The target is a KaiC domain-containing protein.

Target sequence: MKRKKGCLNLRNDGMISTGLPYLDKLLGGGFPKNTVILISGGPGAGKTLFSLNFLLEGAKKGEKSCYISLMENKDELLRACKGIRSLENVENYINKNFVIQGMELSENESNRTFNMKSFVNLLNQYPQIDRVVIDNVNKLLLYAADKKKYRRYFSDLVKELKKRFSCSLIICESVDTDSGNGEAYECDGVIKLSFIELEEKPKRILEVHKLRYSSFEPMVPHEFVVGKEGLKLKKTTVI

Starting nanobody, numbered sequentially along the chain: EVQLVESGGGVVQPGGSLRLSCVASRITFSSDAMAWYRQTPGNQRDWLATITARGRTYYADSVKGRFTVSRDNAKNTVYLQMNSLRPEDTALYYCRDLFRDYWGQGTLVTVSS

The two are predicted to dock like this:
């Protein structure tokens, strides 16, 4: 009968915890297996910390986690974690089951289009990985020859990630759902993080805009707290 | 502390073959993916091949079809079989434990006529 289609309680084995208990509850256990989730938001919205927390959750469970950084080096990522209690343990998993891999573009590559073959070679170096984060797609777009080629390469990237990993996050810097280049349509899920003023006070908001293969209430804003005690998603909705 | 020791390098003529070995001295690596890299003077280390704990293999395009990575977990050893060697394969060859980020000291391969 019914553990395959729409039956949430029998499919929890195939769900990937987000590392945020309330978000897991809202999503029926977390992200579906073999999915690619776009994490979109503007500066200060918490995209990097959300994504590190997702990887750390995997590492705590004995999974292999990989953060592919096009923007920051390893030391800067680790420094960001030290001020947050729930993330301070990430160094304990480095050199065990948590890998931070930088990818720097050379000056020769600054004059070239994004090359999917080079990215596949990077992924092939780390085939024994369960969770991956790519931070961020805006750097890749910067070096694309044109938007049509970027859109095709992004689609191919999503396909490669789905073949290889239990769950992948792609970070996108944008105040909108995506960068305007179709990323949201290609991904299996979209989480939007925003930094808004509510009652004259700034608050971080998390919204799930899309998640294939799962039931959830779309576009319900929840306060996302980033503090010394950790990251959490509040049950209080923001309307 | 883990030590990774590469061996099997040497001088070979173009078209020849060599088999490199990488032995871990103080732990088993049966649960870790292992990789081979090479480095020429003045350049960054180039990835060549990766083998997972369960034996799946991945290759850089530059060596696919010529190089074969394998492992023997009982001997705590990873191998790189290099065939149809070319002068541009001359390099210092390293093995690496991908999750522990350990590197060996390298073994030199020279391909010359």
């Amino acid at each position: 009968m019914k553990r395959k289609k729409g039956c949430l309680n029998l499919r929890n084995d195939g769900m990937i915890s987000t590392g945020l208990p309330y978000l897991d509850k809202l999503l029926g256990g977390g992200f579906p297996k073999n999915t690619v989730i776009l994490i979109s938001g503007g500066p200060g919205a918490g995209k990097t910390l959300f994504s590190l927390n997702f990887l750390l959750e995997g590492a705590k469970k004995g999974e292999k986690s990989c953060y592919i950084s096009l923007m920051e080096n390893k030391d800067e990522l680790l420094r960001a974690c030290k001020g947050i209690r729930s993330l301070e343990n990430v160094e304990n998993y480095i050199n065990k089951n948590f890998v931070i891999q930088g990818m720097e573009l050379s000056e020769n590559e600054s004059n070239r289009t994004f090359n999917m073959k080079s990215f596949v070679n990077l992924l092939n170096q780390y085939p024994q990985i369960d969770r991956v984060v790519i931070d961020n797609v805006n750097k890749l777009l910067l070096y694309a020859a044109d938007k049509k080629k970027y859109r095709r390469y992004f689609s191919d990237l999503v396909k490669e990630l789905k073949k290889r990993f239990s769950c992948s996050l792609i970070i996108c810097e944008s105040v909108d759902t995506d960068s305007g280049n179709g990323e949201a349509y290609e991904c299996d899920g979209v989480i939007k993080l925003s930094f808004i003023e509510l009652e004259e006070k700034p608050k971080r908001i998390l919204e799930v805009h899309k998640l294939r293969y799962s039931s959830f209430e779309p576009m319900v804003p929840h306060e996302f707290v980033v503090g010394k005690e950790g990251l959490k998603l509040k049950k209080t909705t923001v309307i | 502390e883990v030590q990774l020791v590469e061996s099997g390098g040497g001088v070979v003529q173009p078209g020849g073959s060599l088999r490199l070995s990488c032995v871990a001295s103080r732990i088993t690596f049966s649960s870790d993916a292992m990789a081979w890299y090479r480095q020429t003077p003045g350049n960054q280390r180039d990835w060549l091949a990766t083998i997972t704990a369960r034996g799946r293999t991945y290759y850089a395009d530059s060596v696919k079809g010529r190089f074969t990575v394998s492992r023997d977990n009982a001997k705590n050893t990873v191998y790189l079989q290099m065939n149809s060697l070319r002068p541009e394969d001359t390099a210092l060859y390293y093995c690496r434990d991908l999750f522990r980020d350990y590197w060996g000291q390298g073994t030199l391969v020279t391909v010359s006529s």

All structures and outcomes here are computed, and none comes from an experiment.

## Round 1: Arg100

The first swap puts asparagine in place of the binder's Arg100, a CDR3 residue that only grazes the target's Asn95. Predicted binding is reduced, and the model cannot place the variant reliably. So faint a contact does not explain the loss, and the starting design remains the parent.

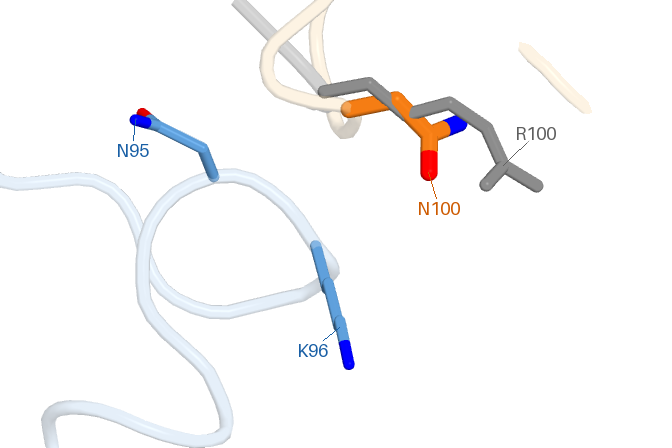
Asparagine in place of Arg100 near target Asn95 and Lys96, with the old side chain gray, the new one orange and target residues blue. Throughout, dashed lines are the polar contacts of just the one model drawn; the discussion ignores those that don't recur across predictions.

## Round 2: Thr52

Serine goes in place of Thr52, which rests against the target's Pro127 from CDR2. The modelled interaction gets much weaker, with no dependable pose. Serine may be too small to fill the space beside the proline ring.

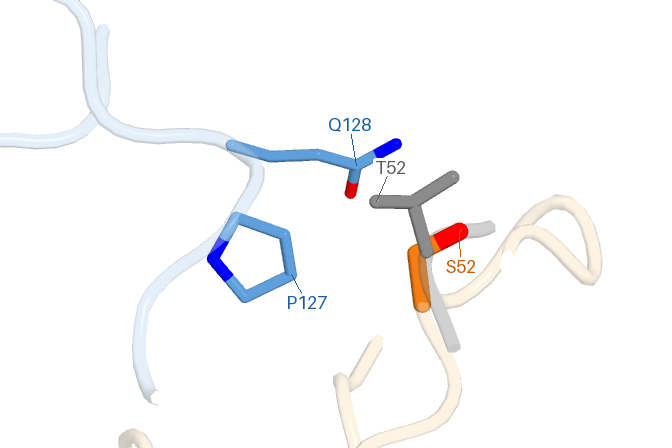
Serine in place of Thr52, with target Pro127 and Gln128.

## Round 3: Asp32

In CDR1, glutamate goes in place of Asp32, which hardly reaches the target's Lys64 and Gln128. Predicted binding is improved, and this becomes the parent. Glu32 forms a salt bridge with Lys64, probably thanks to its extra methylene. The binder's Leu98 and Phe99 also settle against target Tyr126, though Ala53 loses its backbone hydrogen bond to target Gln128.

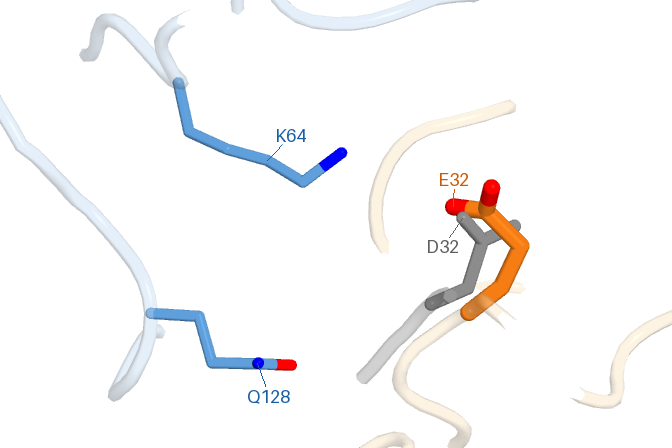
Glutamate in place of Asp32, with target Lys64 and Gln128.

## Round 4: Thr52, Leu98 and Phe99

This round combines methionine in place of Thr52, phenylalanine in place of Leu98 and leucine in place of Phe99. On the target, Thr52 touches Pro127 and Gln128, Leu98 touches Tyr126, and Phe99 lies against Lys64, Val99, Tyr126 and Ile129.

The variant is a far poorer predicted binder and lacks a trustworthy pose. The new side chains may fit badly despite being hydrophobic, but none can be blamed individually.

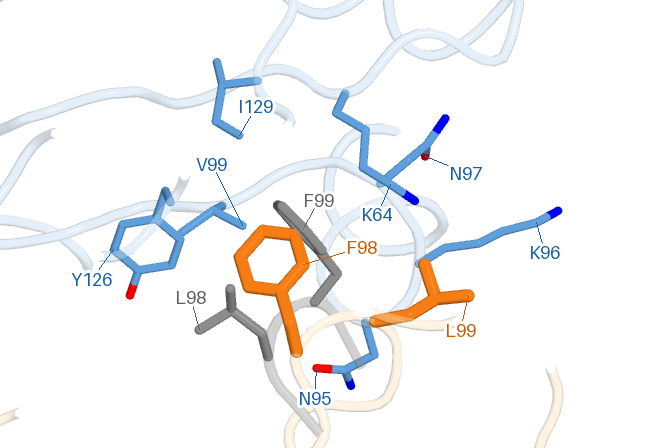
Leucine in place of Phe99 and phenylalanine in place of Leu98, overlaid on the parent's pose near target Lys64, Val99, Tyr126 and Ile129.

## Round 5: Thr50, Tyr58 and Leu98

Next come histidine in place of Thr50, leucine in place of Tyr58 and serine in place of Leu98. Thr50 hydrogen-bonds to the target's Gln125 backbone and, like Tyr58, contacts its Pro127, while Leu98 meets its Tyr126.

Predicted binding is much weaker, and the pose is uncertain. Disturbing so much of the packing around one target loop may be the cause.

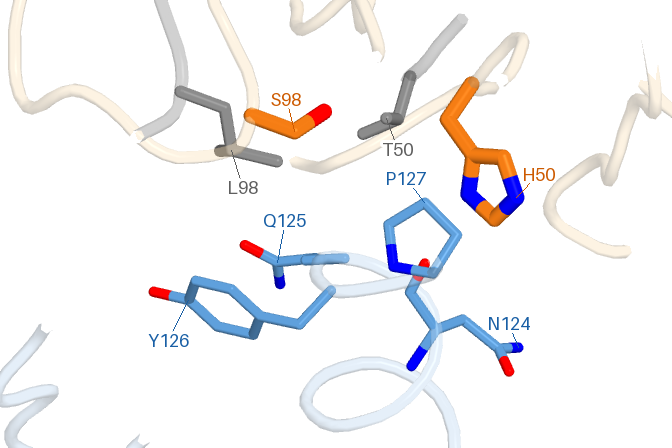
Histidine in place of Thr50 and serine in place of Leu98, with target Asn124 through Pro127.

## Round 6: Ala53, Tyr59 and Leu98

The swaps are threonine in place of Ala53, lysine in place of Tyr59 and proline in place of Leu98. Ala53 only brushes target Gln128, Tyr59 has no lasting contact, and Leu98 leans on target Tyr126.

The modelled interaction gets stronger, so all three carry forward. Thr53 packs against Gln128 and hydrogen-bonds to it through both backbone and side chain. Pro98 keeps the Tyr126 contact and may stiffen CDR3, while Lys59 stays clear of the target. Binder Thr50 gains a hydrogen bond to the target's Asn124 backbone, and binder Asp61 packs against target Lys117. The credit cannot be divided among the swaps.

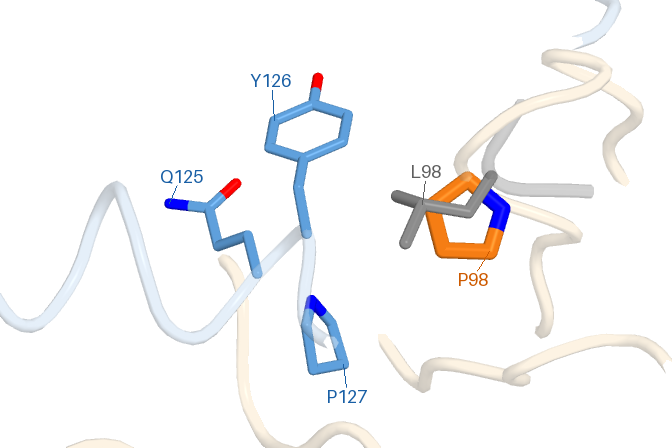
Proline in place of Leu98, with target Gln125, Tyr126 and Pro127.

## Round 7: Pro98

Serine goes in place of Pro98, which sits against target Tyr126. Predicted binding is reduced. Ser98 scarcely reaches Tyr126, and the binder's Arg96 and Phe99 lose their hold on it too, despite gains elsewhere. A nonpolar side chain here probably helps seat CDR3 on the aromatic ring.

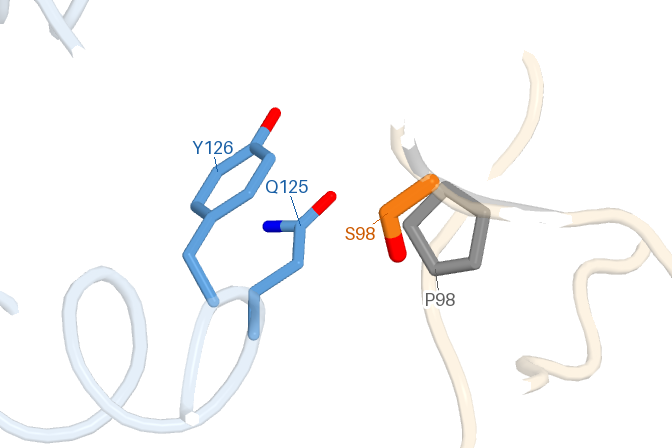
Serine in place of Pro98, with target Gln125 and Tyr126.

## Round 8: Ala33, Tyr58 and Arg96

This variant has leucine in place of Ala33, phenylalanine in place of Tyr58 and threonine in place of Arg96. Ala33 touches target Pro127, Tyr58 covers target Asn124 and Pro127, and Arg96 hydrogen-bonds to target Tyr126.

It is a poorer predicted binder. Leu33 and Phe58 preserve the packing, with Leu33 also reaching Gln128, but Thr96 makes no steady contact. The missing arginine bond is a plausible cause, though it is not tested alone.

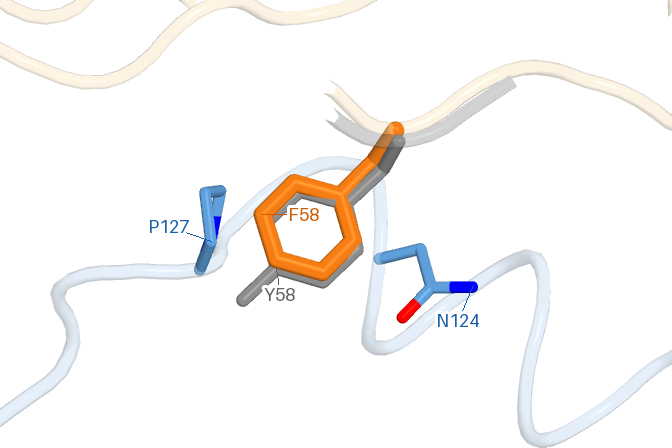
Phenylalanine in place of Tyr58, with target Asn124 and Pro127.

## Round 9: Thr52

Tyrosine goes in place of Thr52, which now contacts target Pro127 and Gln128. Predicted binding is sharply reduced, and no convincing pose emerges. The ring is probably too bulky for a spot so close to the target loop.

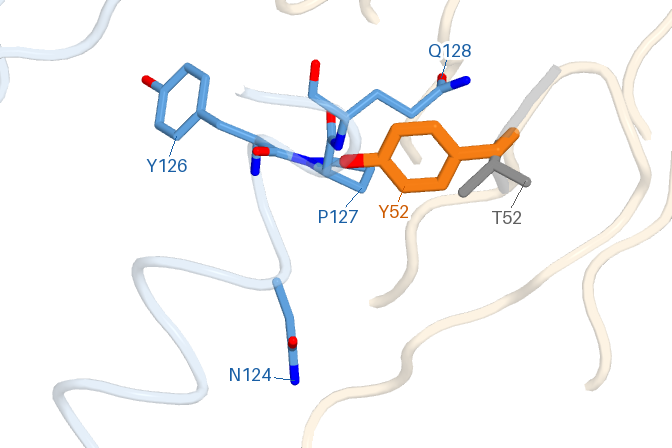
Tyrosine in place of Thr52, overlaid on the parent's pose near target Pro127 and Gln128.

## Round 10: Asp101

In CDR3, serine goes in place of Asp101, which skims target Asn95. The modelled interaction gets weaker. Ser101 touches Asn95 just as lightly, but binder Thr50, Thr53 and Arg96 each lose a hydrogen bond to the target. The aspartate may act indirectly, by supporting the shape of CDR3.

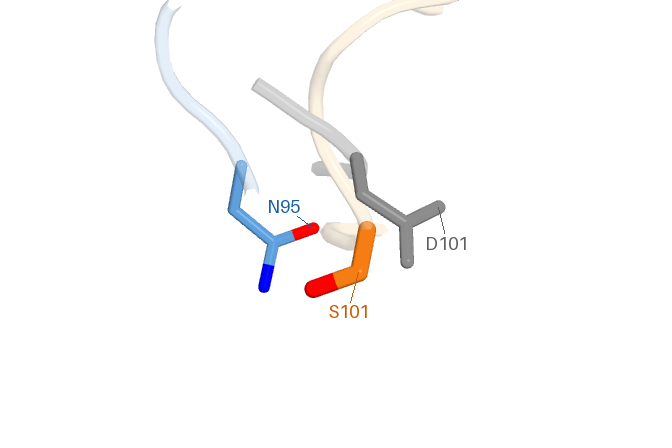
Serine in place of Asp101, with target Asn95.

## Round 11: Tyr58, Arg96 and Arg100

Here we have phenylalanine in place of Tyr58, glutamine in place of Arg96 and isoleucine in place of Arg100. On the target, Tyr58 lies on Asn124 and Pro127, Arg96 bonds to Tyr126, and Arg100 grazes Asn95 and Lys96.

Predicted binding is weaker. Phe58 keeps its packing and Ile100 remains peripheral, while Gln96 fails to hold Tyr126. This again points to Arg96, but both variants that remove it also lack the Tyr58 hydroxyl.

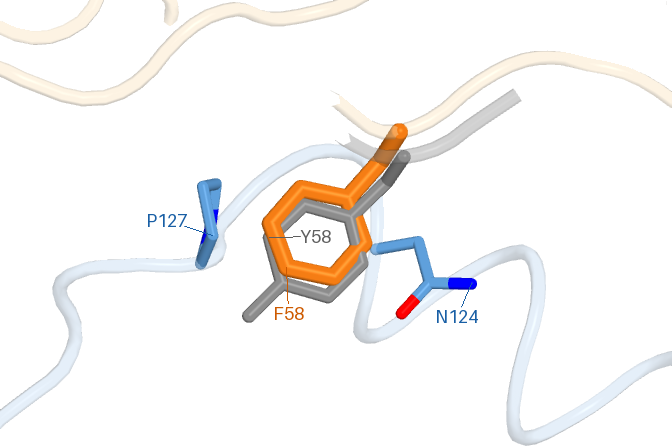
Phenylalanine in place of Tyr58, beside target Asn124 and Pro127.

## Round 12: Thr52

Aspartate goes in place of Thr52, the neighbor of target Pro127 and Gln128. The result is a better predicted binder and the new parent. Asp52 touches the same residues, so the contacts do not explain the gain. Given serine and tyrosine, the site seems to suit a polar side chain of roughly threonine's size.

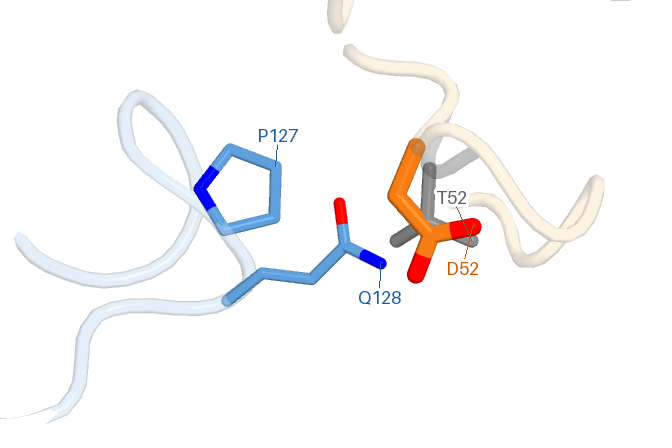
Aspartate in place of Thr52, with target Pro127 and Gln128.

## Round 13: Glu32, Ala33 and Gly55

The swaps are asparagine in place of Glu32, valine in place of Ala33 and aspartate in place of Gly55. Only Ala33 has a steady contact in this parent, with target Pro127.

Predicted binding is essentially unchanged, and the parent stays. Val33 keeps that contact, while Asn32 and Asp55 make none. The earlier Glu32 salt bridge is already unsteady in the parent, so there may be little to lose.

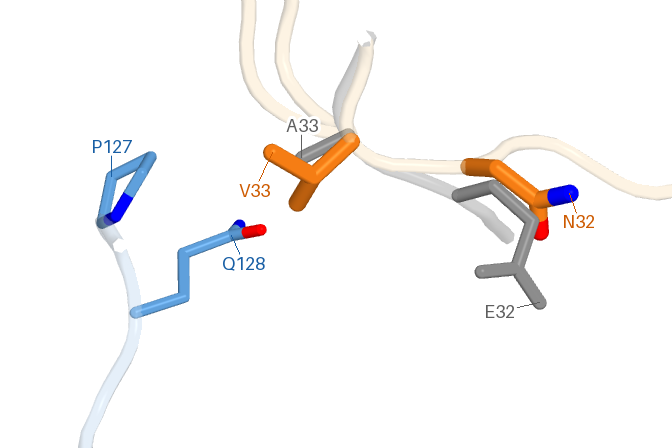
Valine in place of Ala33 and asparagine in place of Glu32, with target Pro127 and Gln128.

## Round 14: Phe99

Valine goes in place of Phe99, which spans the target's Lys64, Val99, Tyr126, Pro127 and Ile129. Predicted binding holds about level, and the swap is not kept. The valine retains only Lys64 and Val99. New bonds may compensate: binder Ser31 and Glu32 engage target Lys64, and the backbone of binder Arg100 bonds to target Asn95.

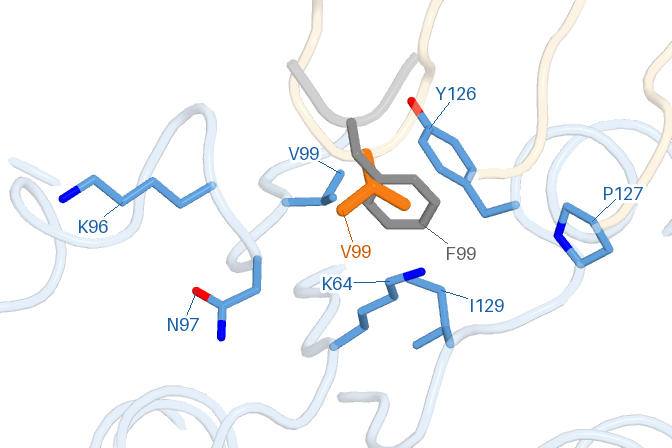
Valine in place of Phe99, with target Lys64, Val99, Tyr126, Pro127 and Ile129.

## Round 15: Asp101

Tyrosine goes in place of Asp101, still barely in reach of target Asn95. Predicted binding is reduced. Tyr101 gains a backbone hydrogen bond to Asn95, but binder Arg96 releases target Tyr126, and binder Thr50 shifts its bond from target Asn124 to Gln125. As with serine, removing the carboxylate may unsettle CDR3.

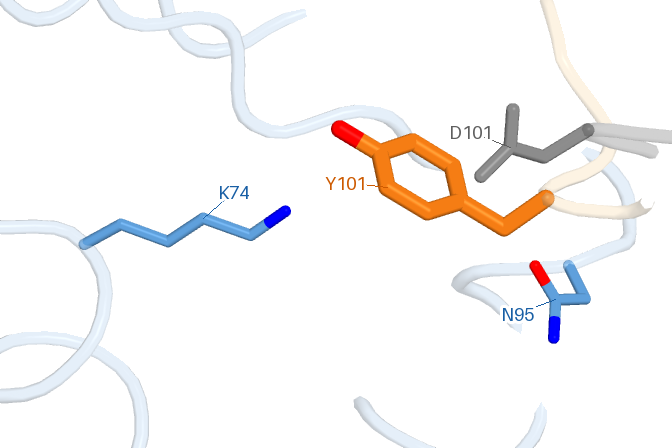
Tyrosine in place of Asp101, with target Lys74 and Asn95.

## Round 16: Phe99

Isoleucine goes in place of Phe99, on the target patch around Val99 and Ile129. The modelled interaction is about the same, so the parent stands. Ile99 packs against target Val99, Tyr126 and Ile129, and binder Arg96 and Arg100 add packing nearby. An aromatic ring seems optional here.

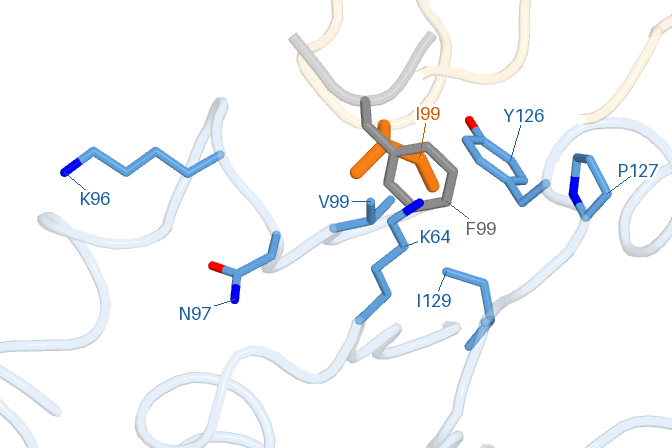
Isoleucine in place of Phe99, with target Lys64, Val99, Tyr126, Pro127 and Ile129.

## What this target wants

The best design comes from round 12 and is a far better predicted binder than the start, with a confidently modelled interface. It carries Glu32, Asp52, Thr53, Lys59 and Pro98.

Final sequence: EVQLVESGGGVVQPGGSLRLSCVASRITFSSEAMAWYRQTPGNQRDWLATIDTRGRTYKADSVKGRFTVSRDNAKNTVYLQMNSLRPEDTALYYCRDPFRDYWGQGTLVTVSS

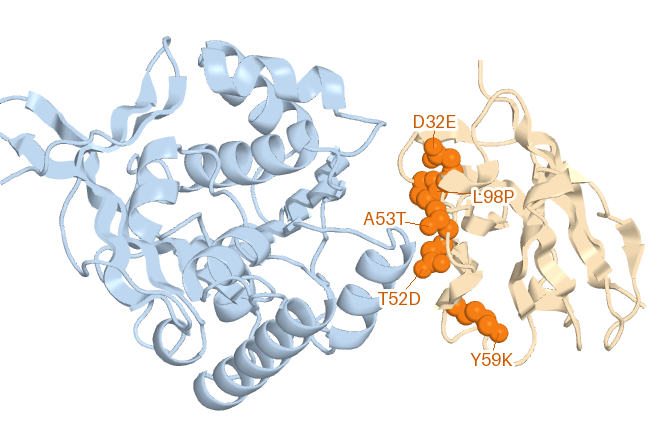
The final complex, with the target pale blue, the binder pale orange and side chains that differ from the start as orange spheres.

The predictions favor a binder that wraps the target's Tyr126–Gln128 loop. The binder's Ala33, Thr50, Asp52 and Tyr58 surround Pro127, Thr53 hydrogen-bonds to Gln128, and Arg96 and Pro98 hold Tyr126. Along the adjoining target helix, Thr50 bonds to the Asn124 backbone, while the untested framework residues Tyr37, Trp47 and Asp61 supply a hydrogen bond to Gln125, aromatic packing and a salt bridge to Lys117, respectively.

On the binder, the models prefer a compact polar residue at 52, ideally aspartate, and a nonpolar one such as proline at 98. Position 99 accepts phenylalanine, valine or isoleucine. They argue against serine or tyrosine at 52, serine at 98, asparagine at 100, replacing Asp101 despite its faint contact and, less certainly, removing Arg96.